# Side-chain changes in an antibody Fv against a clostridial ferredoxin

The surface covered here was a patch of cysteine- and glycine-rich loops, plus the start of a helix, on bacterioferritin-associated ferredoxin from Clostridium. All structures and binding effects below came from computation, not experiment.

Target: MSLEQIVCLCNGVTYAQVREAMAQGARTVQDIQAATGAGDVCGGCIERIEKILGDVCTCRNVSTEEVVKAIQNGDTTVEKVGVTTGAGTACGKCKCVIESLIESNK

Starting Fv: VH: QVQLQQSGPELVKPGVSVKISCKASGYTFTKYIIYWVKQRPGQGLEWIGWIKPDSGRTKYNEKFKGKATLTADTSSSTASMQLSSLTSEDSAVYFCARFGTTGKEYWGQGTSVTVSS VL: DIVLTQSPASLAVSLGQRATISCRASESVESEGTNSMNWYQQKPGQPPKLLIYRVSRLGSGIPARFSGSGSRTDFTLTINPVEADDVATYYCQQVDGEDITFGSGTKLEIK

The two are predicted to dock like this:
């Protein structure tokens, strides 16, 4: 949850760095590795990154899959996604990633 | 090619400090943690701490808090470790190391520190 | 603090035979449903060399006669067959969150 939390010790990758890559369009572990230098030698890094990629809004416990389904069903704004799923309605930290998901799933 | 080049051997008297350098090349220095390891003669490996060069954030093994100080200079791509108040227990080979992304790791060649009485 | 205890402390094995080295963690190293354990080979005067990572994956350029297995608290490095070049000390290593821990070490000799 903390932006400064290390999610990949091997390469010193923080939660903030993973979230920024997601806002810039990263969707897979490979995308995150290319953007951040995250590795796999120290174990657990890939699994933590997979969890972050799947949980777009931790404040409301809303999955990336739930948000993508709302977009595919016609929610074309962060506000509408928020009404349907609750994503982005508590802390607002995930709004940039939701915007990126809307852009890539239209 | 990734390389970690450590400074040369040190022969020092008890009570002084020493600084060991680890110059990185062949990769983006700020993307990777550098960690440090101690090995006394005939003994195993002990983790000292790590430094994240882009922020200067460190984590130390509790055993080495107050003994070791880790720094990084991004302009020269150099990580450094200062060992303070040297005693005979500090006589060892010290390594810097970096994890890799494809089943590889990179280690410096080691720096021998000898604390003579 | 996780302590990694290796057994045996030293091992003598004939050429062509199997060597088995154990690493036991003082508490489970399982995280997010996976186990993190690395193995290193060190020869005198040299830095350690990565053999195995994430329990069972071969390091770059490492021959398949090295293998790793285990979970939670009990991990094994196997060398089969043992060759003369394998005379070295072997260490297990775990990364526990932000802490790095090495095992006690096992010296391998040819008898």

The site comprised target loop residues within E4–T14 and A38–G44, and helix residues I46, E47, R48 and E50. HC and LC denote the antibody's heavy and light chains, each numbered sequentially. Every variant was built on and compared with the working design, meaning the best so far. Initially that was the starting Fv, which could not be placed reliably on the target.

## 1. HC I33F and LC E32L

The predicted effect of HC I33F with LC E32L on binding was detrimental. The pair put an aromatic ring in CDR-H1 and removed a negative charge from CDR-L1. Neither version had a reliable placement, so contacts offered no explanation.

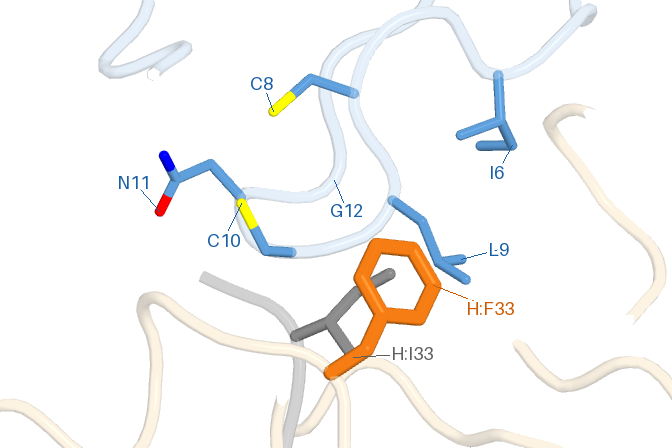
HC I33F near target I6 and C8–G12, with the old side chain gray, the new one orange and target residues blue. In every panel, a dashed line is a polar contact in that particular model; the text goes by what most predictions agree on, which may be fewer bonds.

## 2. HC W50M and LC Y53M

In the model, HC W50M with LC Y53M seemed unfavorable to binding. Flexible methionines replaced aromatic rings in CDR-H2 and the LC framework. Losing flat packing surfaces may have mattered, but the binding geometry remained uncertain.

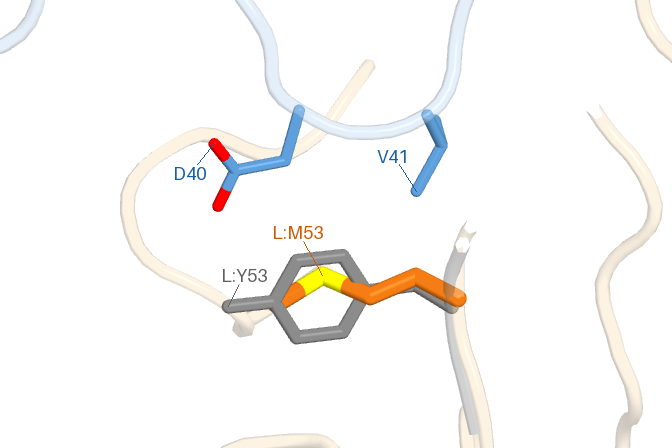
LC Y53M near target D40 and V41, with the old binder laid onto the new pose.

## 3. HC K31Y and LC S36Q

The modeled complex suggested that HC K31Y with LC S36Q loosened binding. CDR-H1 traded a positive charge for a ring, and CDR-L1 gained a longer polar side chain. There were still no dependable contacts to interpret.

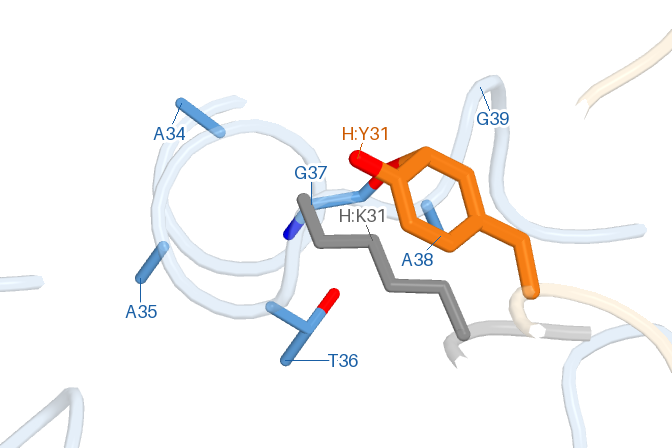
HC K31Y near target A34–G39.

## 4. HC T101W and LC R54G

The computed effect of HC T101W with LC R54G was weaker binding. These changes added bulk to CDR-H3 and stripped a charged side chain from CDR-L2. The Fv remained unplaced, leaving the cause unknown and the starting sequence as the working design.

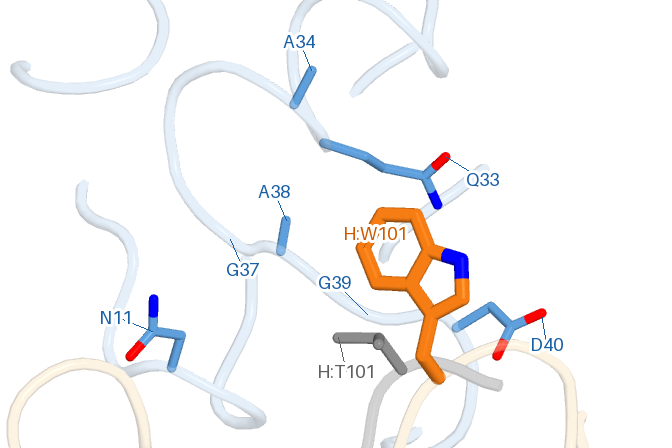
HC T101W near target N11, Q33, A34 and G37–D40.

## 5. HC T102S and LC G33H

HC T102S with LC G33H appeared favorable to predicted binding, and this became the working design. A credible placement emerged, with HC S102 in CDR-H3 grazing target D40 and LC H33 in CDR-L1 grazing target E47. Such light contacts hardly explained the gain. Dropping a methyl group or replacing a flexible glycine may have altered loop shape, but neither change was tried alone.

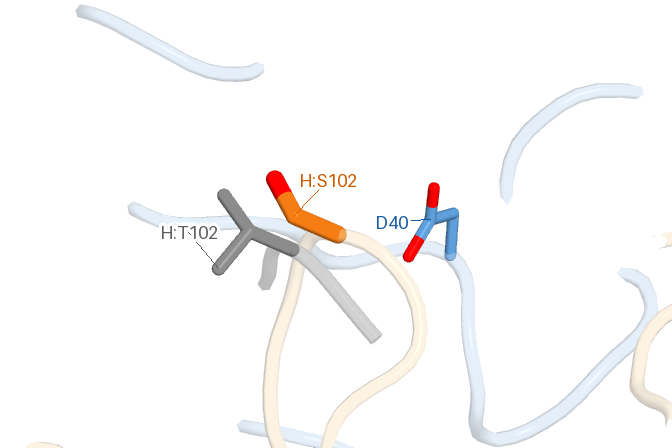
HC T102S beside target D40.

## 6. LC N38E and LC Y53W

Modeling suggested that LC N38E with LC Y53W greatly loosened binding. LC N38 in CDR-L1 had hydrogen-bonded to the backbone of target V41, while framework LC Y53 lay against target D40 and V41. The variant had no dependable placement. Glutamate lacks asparagine's donor group and would bring negative charge near target D40, while tryptophan needs more room, so either could have been responsible.

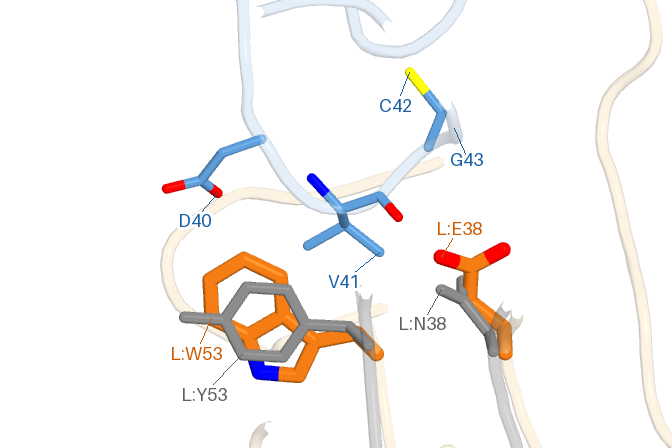
LC Y53W and LC N38E near target D40–G43.

## 7. HC G100T and LC Y53N

The predicted effect of HC G100T with LC Y53N was strongly detrimental. HC G100 in CDR-H3 had lightly touched target C10, D40 and V41, and LC Y53 had covered the latter two. The placement became uncertain. A branched threonine may have strained the loop, or asparagine may have been too small and polar to replace the ring.

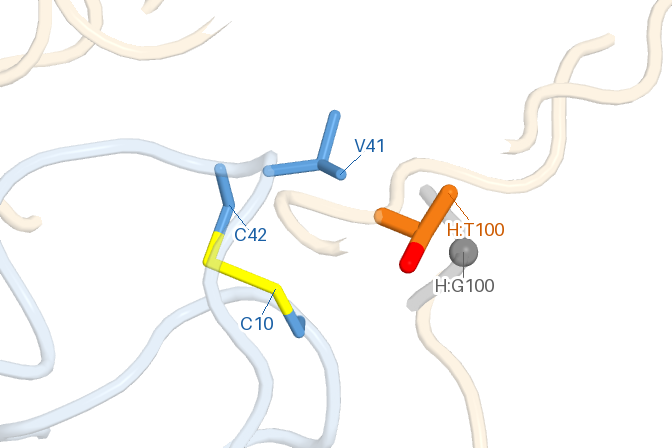
HC G100T near target C10, V41 and C42, with the variant laid onto the earlier pose.

## 8. HC G100N and LC S36R

HC G100N with LC S36R seemed highly unfavorable to modeled binding, and no trustworthy placement remained. Besides giving HC G100 a side chain, the pair replaced the small CDR-L1 serine that had rested against target G43. A long arginine plausibly did not fit so close to the target backbone, though its effect was not isolated.

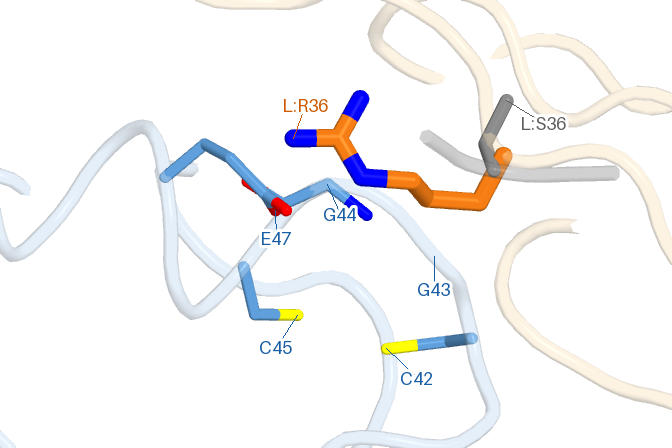
LC S36R near target C42–C45 and E47, with the variant laid onto the earlier pose.

## 9. LC T34S and LC V95I

The modeled complex suggested that LC T34S with LC V95I left binding about the same. CDR-L1 position 34 had no persistent target contact with either residue. In CDR-L3, LC V95 had nestled against target L9 and C42, whereas isoleucine kept only C42. The extra carbon brought no evident benefit, and neither change was kept.

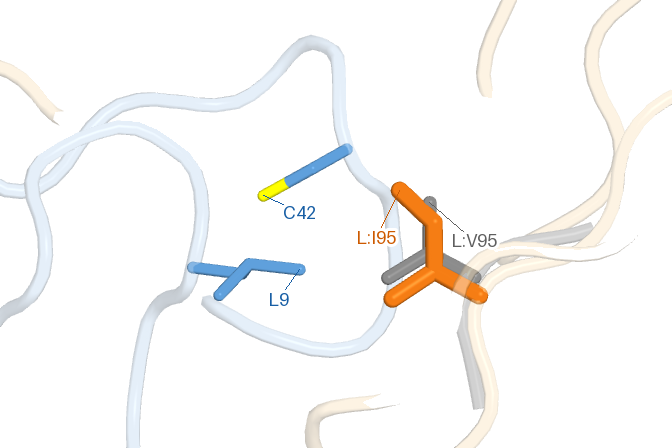
LC V95I beside target L9 and C42.

## 10. HC Y32F and HC G100E

The computed effect of HC Y32F with HC G100E was neutral. In CDR-H1, phenylalanine leaned on target N11 as tyrosine had, suggesting that the hydroxyl was dispensable. HC E100 retained glycine's faint contacts with target C10, D40 and V41, and HC T101 gained packing against target G39. Glycine was therefore not essential at this stage, but the pair was not carried forward.

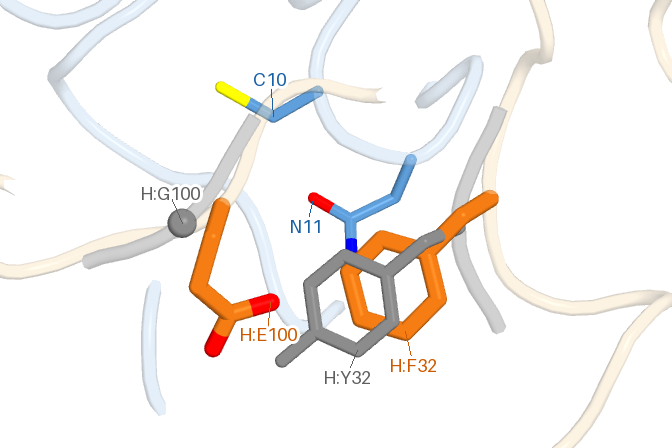
HC Y32F and HC G100E near target C10 and N11.

## 11. HC G100L and LC N38Q

HC G100L with LC N38Q appeared unfavorable to predicted binding, and the Fv could no longer be placed with confidence. Glutamine kept the amide with which LC N38 had bonded to the target V41 backbone, but its extra length may have misaligned it. Leucine could also have contributed, although the tolerated HC G100E argued against size alone.

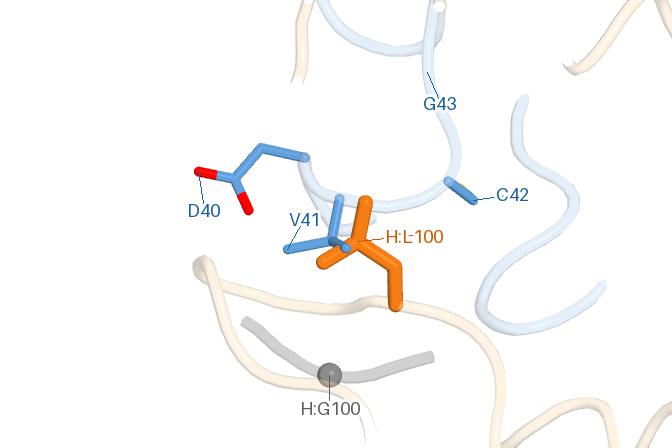
HC G100L near target D40–G43, with the variant laid onto the earlier pose.

## 12. HC T101V and LC E98M

The model suggested that HC T101V with LC E98M loosened binding sharply. HC T101 had skimmed target G39, D40 and V41, and LC E98 in CDR-L3 had rested on target I6. The variant had no reliable placement. Both changes replaced polar groups with nonpolar ones, so lost hydrogen-bonding capacity was a possible cause, though the old contacts did not establish it.

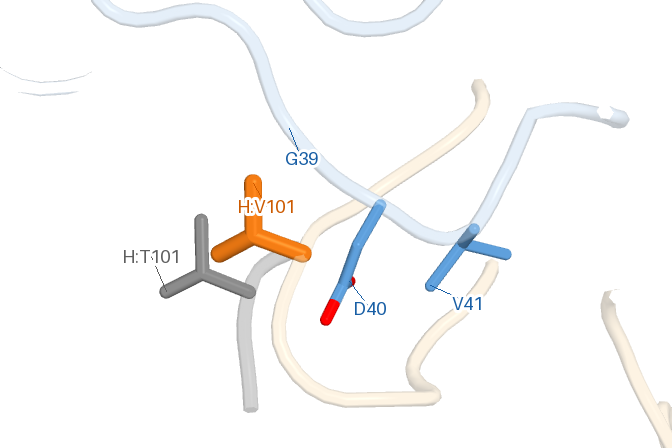
HC T101V near target G39, D40 and V41.

## 13. HC F99G and HC E105A

The predicted effect of HC F99G with HC E105A, both in CDR-H3, was favorable, and the pair joined the working design. HC F99 had pressed against target C10, V41 and C42, while glycine only brushed C10. HC A105 grazed target V41 as glutamate had.

Elsewhere, HC G100 gained a backbone-to-backbone hydrogen bond with target D40, and framework LC L50 settled against target V41. Removing bulk perhaps let the target loop sit deeper, and removing a negative charge may have suited this acidic region.

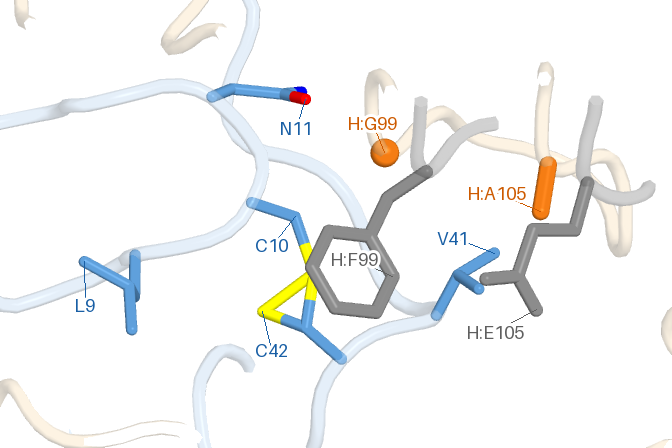
HC F99G and HC E105A near target L9–N11, V41 and C42.

## 14. HC K31N and LC V29D

HC K31N with LC V29D seemed highly favorable to computed binding, and both were carried forward. CDR-H1 position 31 only brushed target N11 before and after, and CDR-L1 position 29 made no lasting target contact. However, nearby LC E32 gained a salt bridge with target R48. The benefit was probably indirect, perhaps through a repositioned CDR-L1, and could not be assigned to either change.

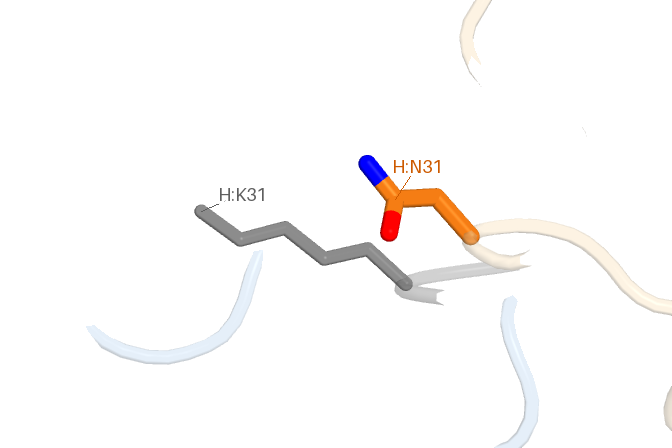
HC K31N, with no target residue close enough to be drawn.

## 15. HC S102D and LC S36L

The modeled complex suggested that HC S102D with LC S36L greatly weakened binding. By now, the HC S102 backbone hydrogen-bonded to target D40, and LC S36 sat against target E47. The variant's placement was unreliable. Aspartate may have repelled target D40, while leucine may have crowded a spot where glutamine and arginine had also appeared in losing pairs.

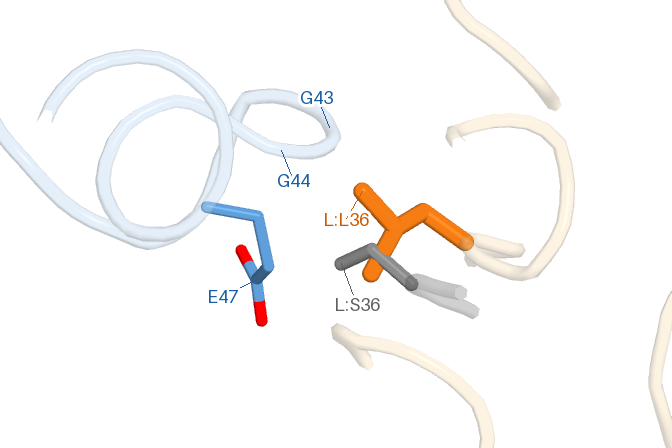
LC S36L near target G43, G44 and E47.

## 16. HC K104R and LC Y53L

The predicted effect of HC K104R with LC Y53L was detrimental. In CDR-H3, arginine grazed target V41 as lysine had, and LC L53 still lay against target D40 and V41. Yet the salt bridge between LC E32 and target R48 disappeared. A subtle shift in how the Fv sat may have broken it.

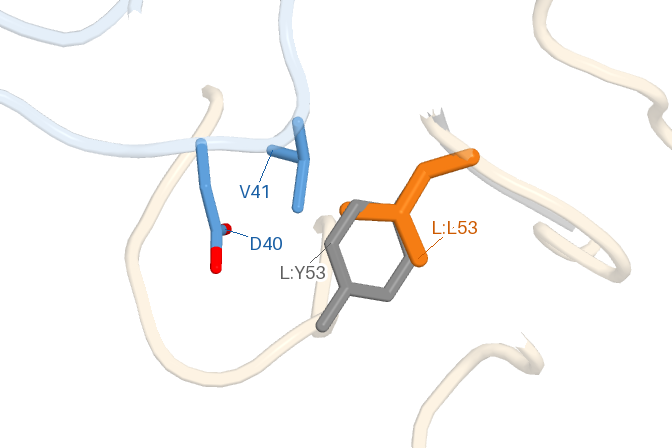
LC Y53L beside target D40 and V41.

## 17. HC G100Q and LC R54N

HC G100Q with LC R54N appeared very unfavorable to modeled binding, leaving no credible placement. LC R54 had lain against target I46 and formed a salt bridge with target E47, and asparagine had neither its reach nor its charge. Glutamine may also have disturbed the HC G100 backbone bond to target D40, which was absent when glutamate was tolerated there.

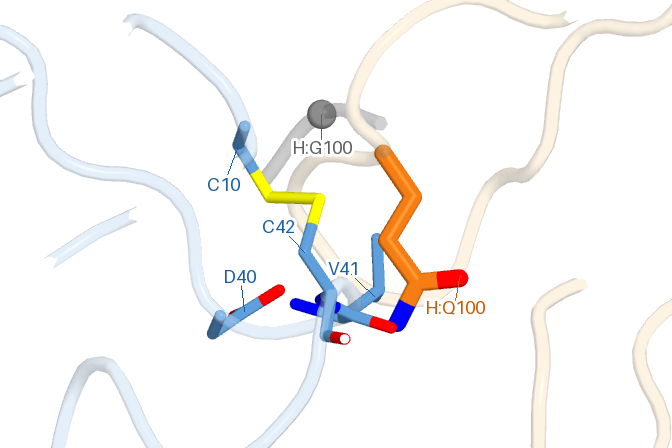
HC G100Q near target C10 and D40–C42, with the variant laid onto the earlier pose.

## 18. HC R57A and HC G103K

The model suggested that HC R57A with HC G103K loosened binding greatly, and the placement again became uncertain. HC R57 in CDR-H2 had hydrogen-bonded to the target E4 backbone and rested on target I6, both likely beyond alanine's reach. The HC G103 backbone had bonded to target D40, and lysine may have distorted that part of CDR-H3 despite its complementary charge.

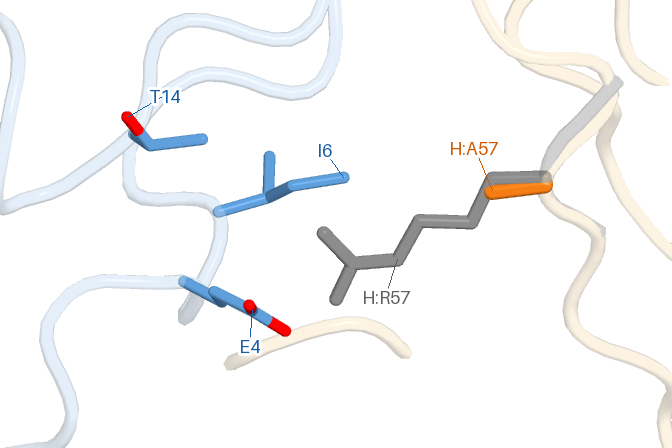
HC R57A near target E4, I6 and T14, with the variant laid onto the earlier pose.

## What the predictions favored

The best design was variant 14, carrying HC K31N, F99G, T102S and E105A with LC V29D and G33H. Its predicted binding was far better than the starting Fv's, although the interface was modeled with only moderate confidence.

Final Fv: VH: QVQLQQSGPELVKPGVSVKISCKASGYTFTNYIIYWVKQRPGQGLEWIGWIKPDSGRTKYNEKFKGKATLTADTSSSTASMQLSSLTSEDSAVYFCARGGTSGKAYWGQGTSVTVSS VL: DIVLTQSPASLAVSLGQRATISCRASESDESEHTNSMNWYQQKPGQPPKLLIYRVSRLGSGIPARFSGSGSRTDFTLTINPVEADDVATYYCQQVDGEDITFGSGTKLEIK

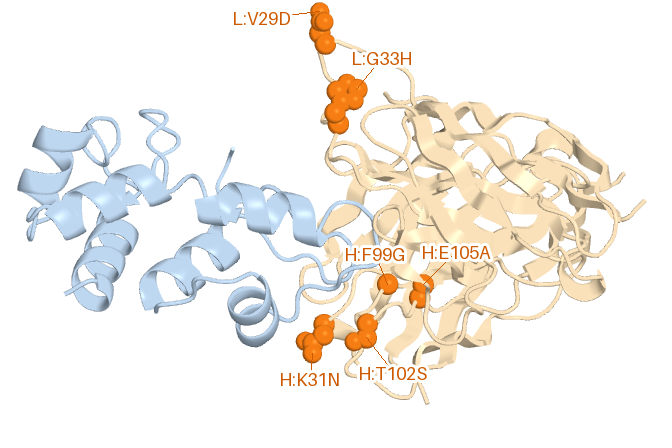
The final complex, with the target pale blue, the binder pale orange and side chains that differ from the start shown as orange spheres.

Around target D40–C42, the predictions favored small CDR-H3 residues and hydrogen bonds involving backbone. HC G100, S102 and G103 bonded to target D40 through their main chains, and the amides of LC N38 and Q93 reached the backbones of target V41 and C42. LC L50 and Y53 supplied nonpolar cover for target V41.

The target's N-terminal loop suited hydrophobic and aromatic partners, with HC I33, HC W50, LC V95 and LC I100 against target L9, and HC Y32 against target N11. The long, charged HC R57 and LC E98 combined packing on target I6 with bonds to the target backbone. At the helix, the models favored complementary charges: LC R54 for target E47 and LC E32 for target R48.

Because changes came in pairs, the warnings were tentative. The predictions argued against enlarging LC S36, lengthening LC N38, replacing LC Y53, shortening LC R54 or HC R57, placing an acid at HC 102, and adding bulk to the CDR-H3 glycines once their backbones engaged target D40.